# Editing a nanobody against a Bacteroides Arm DNA-binding domain-containing protein

The target was an Arm DNA-binding domain-containing protein from Bacteroides.

Target sequence: MSKVNFVLLRLKQKKQDMITSVKLMLNKSRILNNGSYPLVFQVIHNRRKKLLYTGYRVKEEVFDELEGKIMNGVSSTFTATEVVKMNRELRKMRNRIDTRIRQLER

Starting nanobody, numbered sequentially along the chain: QVQLQESGGGLVQPGGSLRLSCAASGSTFSDNTMGWYRQTPGNQRELVATISSDGTIEYADSLKGRFTISRENAENTVYLQMNSLKPEDTAIYYCKYFGFRRGFGPSIYWGQGTQVTVSS

The predicted pose of the binder on its target:
């Protein structure tokens, strides 16, 4: 029953703890004066969570949580050109985070 | 810290024309979008027209053909030529400056607004 089963269970737990995820999301615990929320990357690495602030702030109705992007044509505040620029920069930030994570896992 | 100075509003009869100007000064951004929004009482500000520093232009669909936006990049100044004005164009017109710097969130500035009134 024995020590071998115990060791195998510990190895399975250790593998789970190495899961890394990155998600672009609204930090809804910090509503701002104009009803917008900070846009953040949630990074989970070795069961530790960190929020990386993008400097972007948007209202909930203009952010697509499923696709992780600012929606075009929804906001009276942003034009199509502005949305394209913002989403492009957010994608570049994500790529830098992904690259940094790969470097740390080596 | 961008400062915006608007001018050119006023009272005009239906069918008339006005030209709005907005000059940006201070710590401006080379990559920017400037434009005009308008607001009537009880409603949200709505897009009229924008023009980016690379020359890309957008108009509200309902205003095509009557309004023309242009800019002088060297002076960070945007103009809105409004022709064939209708009573429905009566509103406060606001200049917007959207400044973009890579690696940072956008910087958004609004002017104080200039009244446009179209009435007999």
């Amino acid at each position: 029953m024995s020590k071998v089963n115990f060791v195998l269970l510990r190895l399975k737990q250790k593998k789970q703890d190495m899961i890394t995820s990155v998600k672009l999301m609204l930090n809804k615990s910090r509503i701002l004066n104009n009803g917008s929320y900070p846009l953040v990357f949630q990074v989970i690495h070795n069961r530790r969570k960190k929020l990386l602030y993008t400097g972007y702030r948007v209202k909930e109705e203009v952010f697509d949580e499923l696709e992780g992007k600012i929606m075009n044509g929804v906001s009276s505040t942003f034009t199509a050109t502005e949305v394209v620029k913002m989403n492009r920069e957010l994608r570049k930030m994500r790529n830098r985070i992904d690259t940094r994570i790969r470097q740390l896992e080596r | 810290q961008v400062q915006l100075q608007e001018s050119g509003g006023g009272l005009v009869q239906p069918g008339g024309s006005l030209r709005l100007s907005c000059a940006a000064s201070g710590s401006t951004f080379s990559d920017n979008t400037m434009g005009w929004y308008r607001q009537t009482p009880g409603n949200q500000r709505e897009l009229v027209a924008t023009i980016s520093s690379d020359g890309t232009i957008e108009y509200a669909d309902s205003l095509k053909g009557r309004f023309t936006i242009s800019r002088e990049n060297a002076e960070n100044t945007v103009y809105l030529q409004m022709n064939s004005l209708k009573p429905e164009d009566t509103a406060i017109y606001y200049c917007k400056y959207f400044g973009f710097r890579r690696g940072f969130g956008p910087s958004i500035y609004w002017g104080q607004g200039t009244q446009v009134t179209v009435s007999s």

All structures and effects described here were computed, not measured, and may not reflect real binding.

## The CDR3 loop and the threonine patch

Round 1 made the edit Phe104Ile in the binder's CDR3, where the phenylalanine only grazed the target's Thr54, Tyr56 and Met93. Predicted binding stayed level, and the starting design remained the running best. Isoleucine still brushed Thr54 and Tyr56, suggesting that the aromatic ring had contributed little.

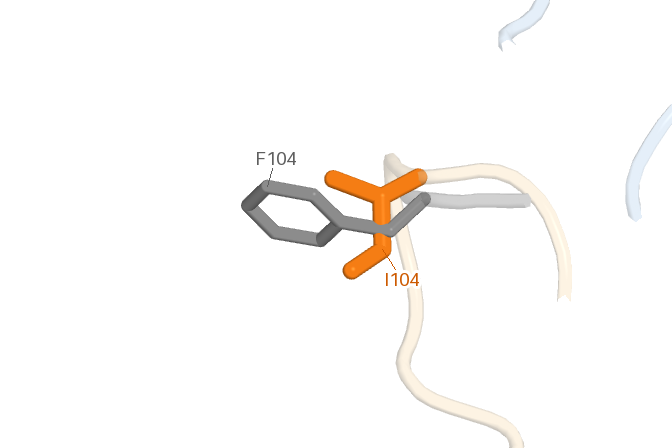
Phe104Ile, with no target residue near enough to draw; close-ups show old side chains in gray, new ones in orange and target residues in blue. Each close-up shows one of several predicted models, with close polar atoms joined by dashes; only those that persist from model to model count as bonds in the text.

Round 2 tried Glu58Asp in CDR2. The glutamate lay against the target's Ala80 and hydrogen-bonded to Thr81 and the backbone of both. The binder ended up binding about as well as before in the model, and the edit was not kept. Aspartate reached the target's Thr79 and Thr81 instead, so the shorter acid apparently found equivalent partners.

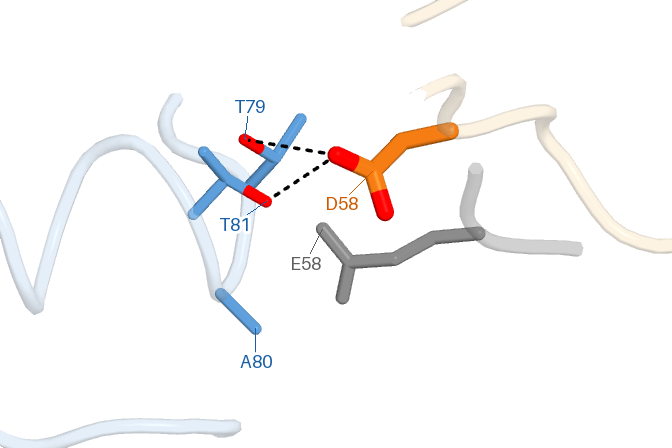
Glu58Asp beside the target's Thr79, Ala80 and Thr81.

Round 3 introduced Thr33Asn in CDR1, where threonine rested on the target's Glu82. Predicted binding was enhanced, and this became the running best. Asparagine kept that contact and added hydrogen bonds to the target's Thr79 and Glu82, probably because its neutral amide suits both a hydroxyl and a carboxylate.

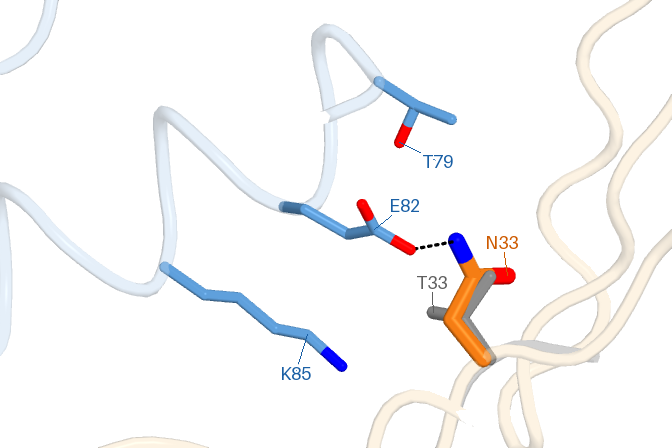
Thr33Asn with the target's Thr79, Glu82 and Lys85.

Round 4 combined Asn32Ala + Arg102Asp + Phe104Ile. The binder's Asn32 had no stable partner, Arg102 sat near the target's like-charged Lys92, and Phe104 made only glancing contact. Predicted binding dropped sharply, and the variant was discarded. It could not be placed reliably on the target, leaving no contacts to explain the loss.

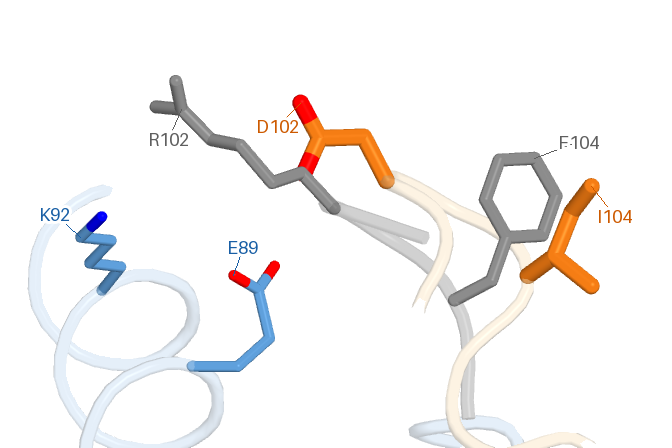
Arg102Asp and Phe104Ile, overlaid on the earlier design's pose, with the target's Glu89 and Lys92.

Round 5 tried Thr56Ser + Glu58Arg + Phe98Gln. The binder's Thr56 skimmed the target's Thr81, Glu58 bonded along Thr79 to Thr81, and Phe98 lay against Phe78, Glu82 and Met86. The binder ended up with far worse predicted binding and no dependable pose, so the edits were dropped. Losing either the carboxylate or the aromatic packing could have been responsible.

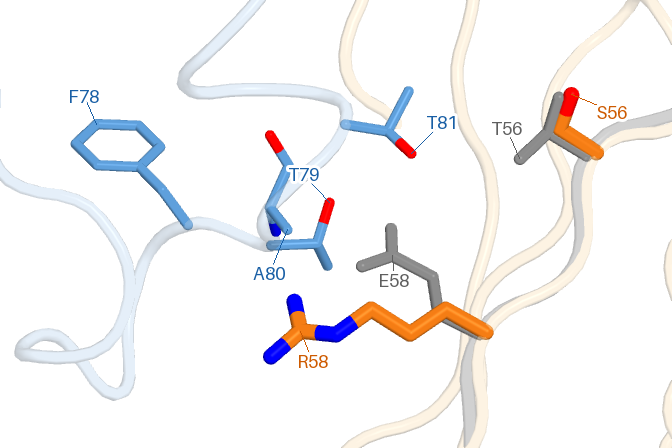
Glu58Arg and Thr56Ser, overlaid on the earlier design's pose, with the target's Phe78, Thr79, Ala80 and Thr81.

## Charges along the target's helix

Round 6 made Asn33Asp, replacing the amide that bonded to the target's Thr79 and Glu82. Modelled binding was diminished, and asparagine stayed. Aspartate formed a salt bridge to the target's Lys85 but sat close to Glu82, while the binder's Glu58 lost its backbone bonds. Repulsion from Glu82 probably outweighed the new bridge.

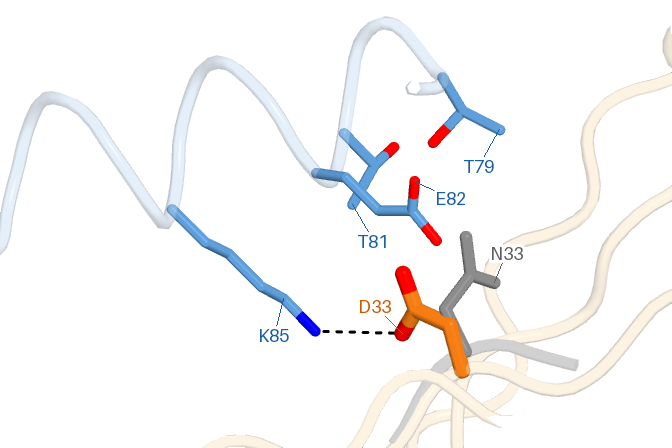
Asn33Asp among the target's Thr79, Thr81, Glu82 and Lys85.

Round 7 tested Arg102Asp alone, reversing the charge beside the target's Lys92. Predicted binding held level, and the running best was unchanged. Aspartate made salt bridges with the target's Lys92 and Arg96, and its backbone bonded to Glu89 and Arg96. The binder's Asn33 lost its bond to Thr79, however, which may have offset the better charge match.

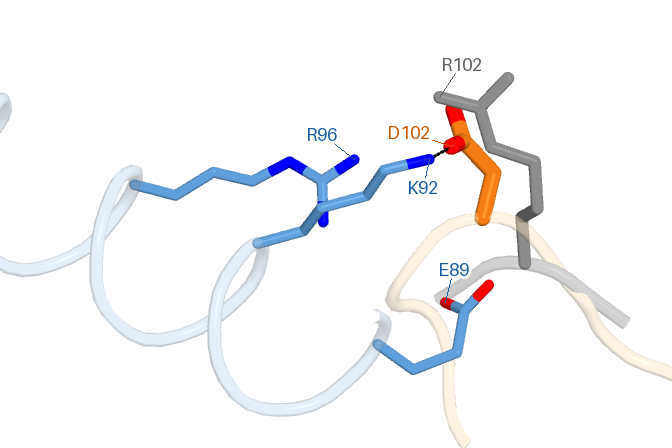
Arg102Asp with the target's Glu89, Lys92 and Arg96.

Round 8 combined Asp31Tyr + Thr50His + Ile108Tyr. The binder's Asp31 paired with the target's Lys85, Thr50 rested on Thr79, and Ile108 on Phe78. The binder ended up binding far worse in the model, without a credible pose, and none of the edits was kept. Larger rings may have crowded the interface, or the lost salt bridge may have mattered.

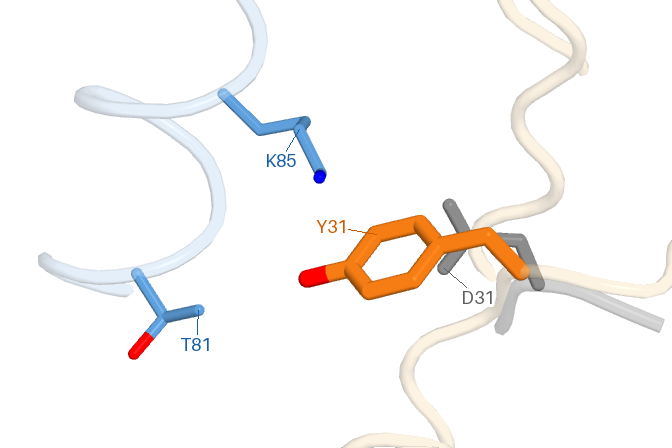
Asp31Tyr near the target's Thr81 and Lys85.

Round 9 made Phe100Met + Arg102Lys + Pro106Arg. The binder's Phe100 lay across the target's Lys85 and Glu89, Arg102 was near Lys92, and Pro106 met Tyr56 and Met86. Predicted binding was diminished, so the running best stood. Met100 packed only against Lys85, Lys102 found no lasting partner, and Arg106 kept Tyr56 and bridged to Glu89. That bridge perhaps could not repay the lost packing and the proline's rigidity.

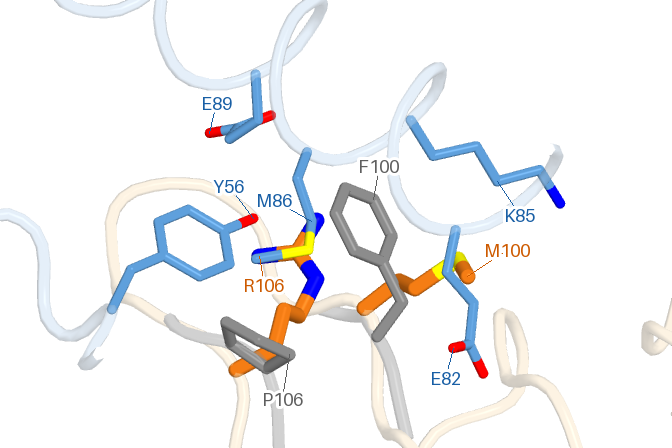
Pro106Arg and Phe100Met with the target's Tyr56, Glu82, Lys85, Met86 and Glu89.

Round 10 tried Glu58Arg + Lys96Asp + Phe100Val. The binder's Glu58 held the target's Thr79 to Thr81, Lys96 bonded to the Thr77 backbone and paired with Glu82, and Phe100 covered Lys85 and Glu89. Predicted binding fell steeply, no trustworthy pose emerged, and the variant was dropped. An acid facing Glu82 was a plausible liability, although no edit was isolated.

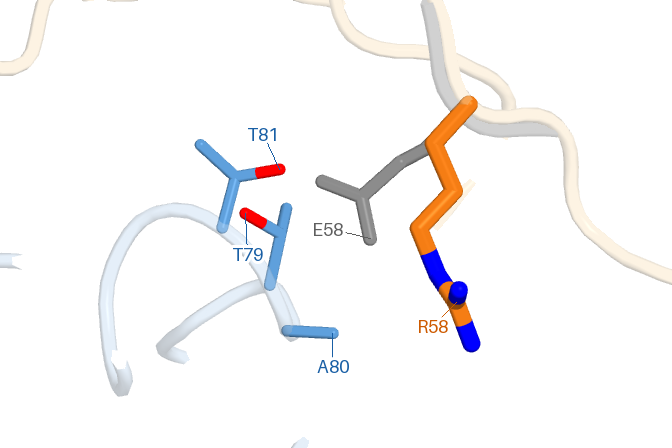
Glu58Arg, overlaid on the earlier design's pose, with the target's Thr79, Ala80 and Thr81.

Round 11 combined Asn33Thr + Arg102Asp + Phe104Ile. The binder's Asn33 bonded to the target's Thr79 and Glu82, Arg102 faced Lys92, and Phe104 grazed Thr54, Tyr56 and Met93. The binder ended up with better predicted binding and became the running best. Thr33 hydrogen-bonded to Glu82, Asp102 paired with Lys92, and Ile104 brushed Glu89, Met93 and Arg96. The binder's Asp31 also gained a bridge to the target's Arg88. Neither CDR3 edit had helped alone, and threonine had earlier trailed asparagine, so the gain seemed to depend on the combination.

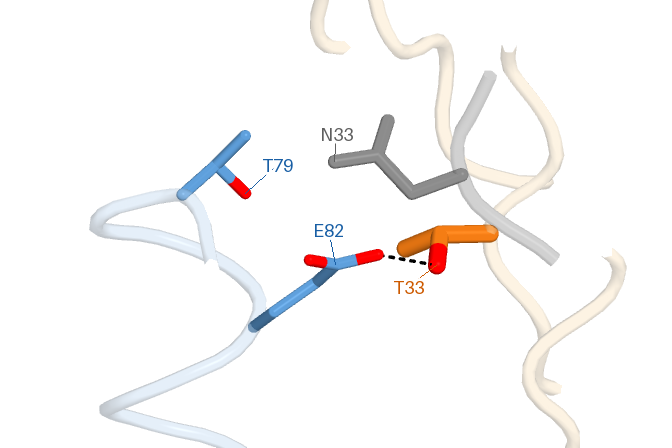
Asn33Thr beside the target's Thr79 and Glu82.

## The CDR3 backbone and the interface rim

Round 12 made Glu58Trp + Gly103Lys + Gly105Val. The binder's Glu58 bonded along the target's Thr79 to Thr81, the Gly103 backbone bonded to Glu89 and Arg96, and Gly105 skimmed Thr54 and Met93. Computed binding was greatly diminished, with no reliable placement, and the edits were rejected. Replacing the glycines may have distorted the loop, while tryptophan could not reproduce the acid's bonding.

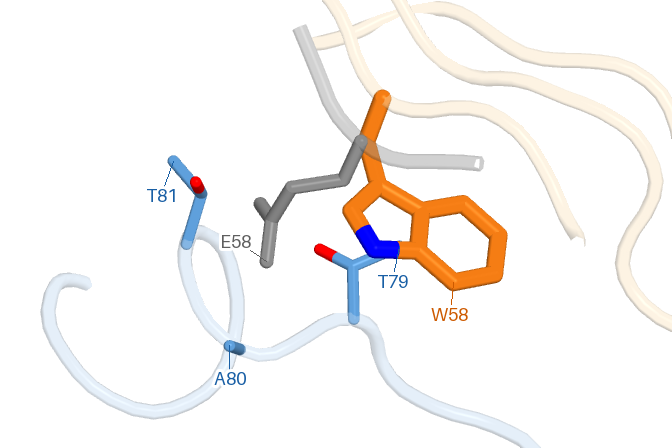
Glu58Trp with the target's Thr79, Ala80 and Thr81.

Round 13 tried Asn32Ala + Thr33Ser + Asp102Gly. The binder's Asn32 lacked a steady contact, Thr33 packed against and bonded to the target's Glu82, and Asp102 engaged Glu89, Lys92 and Arg96. Predicted binding dropped sharply, and the variant was set aside. With no convincing pose, the lost methyl group and salt bridge were only possible causes, as was the change at Asn32.

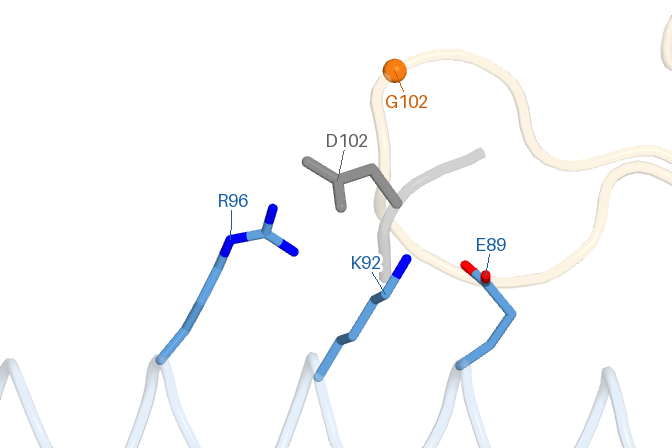
Asp102Gly, overlaid on the earlier design's pose, with the target's Glu89, Lys92 and Arg96.

Round 14 combined Thr56Ile + Phe100Thr + Pro106Leu. The binder's Thr56 lightly touched the target's Thr81, Phe100 spanned Glu82, Lys85, Met86 and Glu89, and Pro106 rested on Gly55 and Tyr56. The binder ended up far worse in predicted binding, its pose uncertain, and nothing was kept. Threonine probably could not cover the helix as the ring had, though losing the proline may also have hurt.

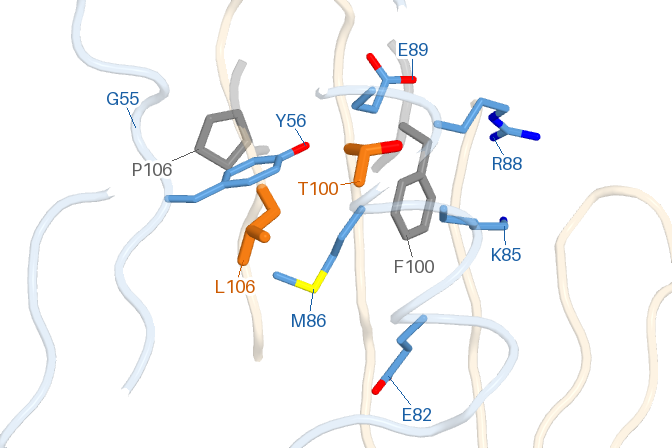
Pro106Leu and Phe100Thr with the target's Gly55, Tyr56, Glu82, Lys85, Met86, Arg88 and Glu89.

Round 15 made Gly105Ile alone, at a residue that just grazed the target's Thr54 and Met93. Predicted binding was greatly diminished, and glycine stayed. Isoleucine merely brushed the target's Gly55. Although some contacts appeared elsewhere, the binder's Thr33 lost its bond to Glu82 and Thr50 lost its packing on Thr79. A branched side chain probably reshaped the loop and shifted the whole binder.

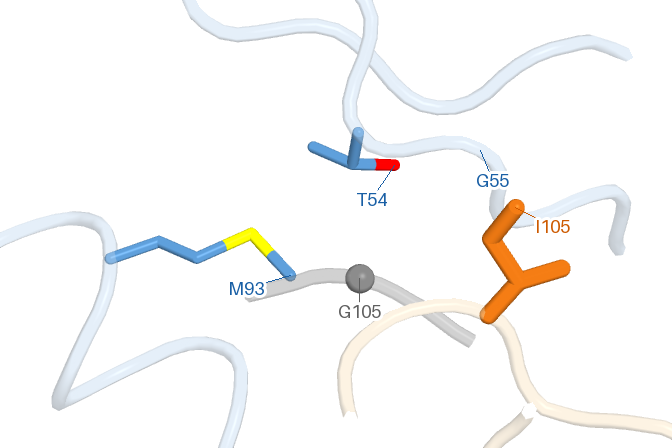
Gly105Ile near the target's Thr54, Gly55 and Met93.

Round 16 tried Asn32Ala + Thr33Ser + Ser53Asp. Of these binder residues, only Thr33 had a steady partner, the target's Glu82. Predicted binding fell steeply, no pose could be trusted, and the edits were dropped. Every variant carrying Asn32Ala had fared this badly, hinting that the asparagine supported CDR1, but that edit was never tested alone.

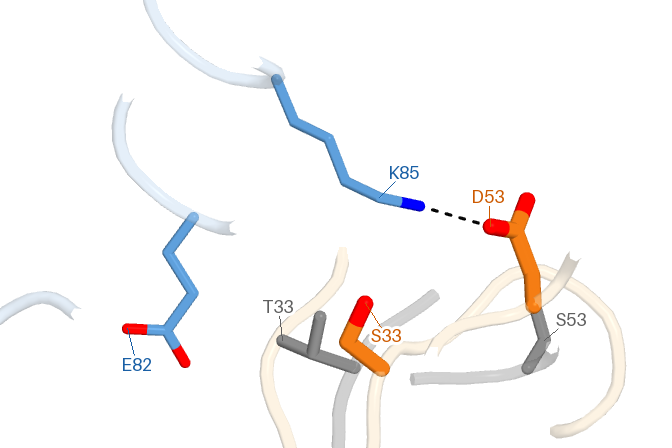
Thr33Ser and Ser53Asp with the target's Glu82 and Lys85.

Round 17 combined Phe29Ser + Thr56Ile + Ile104Gly. The binder's Phe29 had no steady contact, Thr56 skimmed the target's Thr81, and Ile104 brushed Glu89, Met93 and Arg96. The binder ended up binding better in the model and became the running best. Ile56 packed against Thr81, and the binder's Asp54 gained a salt bridge to Lys85, while Ser29 stayed free and Gly104 made only light contact. Closer packing or a more flexible CDR3 could have helped, but the edits were not separated.

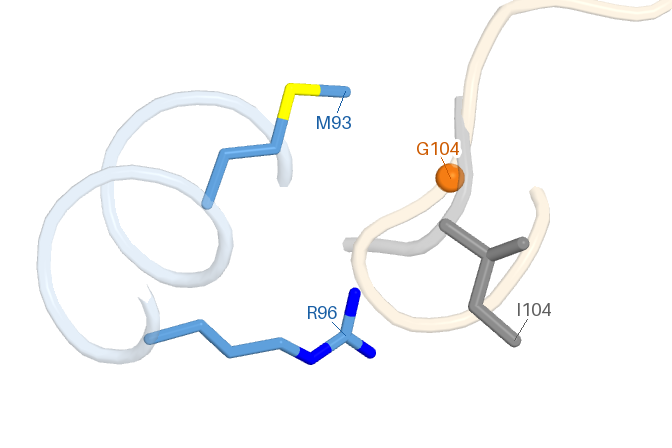
Ile104Gly with the target's Met93 and Arg96.

## The interface as a whole

The overall best came from round 17 and differed from the start by Phe29Ser + Thr56Ile + Arg102Asp + Phe104Gly. Its predicted binding was far better than the starting design's, and its interface was modelled with confidence.

Final sequence: QVQLQESGGGLVQPGGSLRLSCAASGSTSSDNTMGWYRQTPGNQRELVATISSDGIIEYADSLKGRFTISRENAENTVYLQMNSLKPEDTAIYYCKYFGFRDGGGPSIYWGQGTQVTVSS

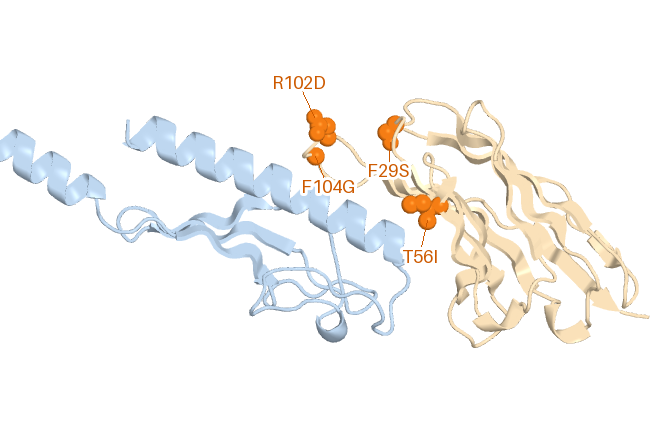
The final complex, with the target in pale blue, the binder in pale orange and side chains that differ from the start as orange spheres.

The predictions favored an aromatic centre, with the binder's Phe98 and Phe100 covering the target's Phe78, Glu82, Met86 and neighbouring helix, and Pro106 against Gly55 and Tyr56. The target's stretch from Thr77 to Thr81 suited an acid at binder position 58, a hydrogen bond from Tyr37, and packing from Leu47, Thr50 and Ile56.

Around this centre, the favored design matched charges: the binder's Lys96 to the target's Glu82, Asp31 and Asp54 to Lys85, Asp31 also to Arg88, and Asp102 to Lys92, although Asp102 helped only in combination. Binder position 33 did best as neutral, polar threonine or asparagine, depending on context. In CDR3, the models favored keeping Gly103 and Gly105, while position 104 needed no large side chain.

The clearest things to avoid, on these predictions, were an acid at position 33 and a bulky residue at 105. Replacing Asn32, Lys96, Phe98, Phe100 or Pro106, or putting arginine or tryptophan at 58, also looked risky, though that evidence came only from combined edits.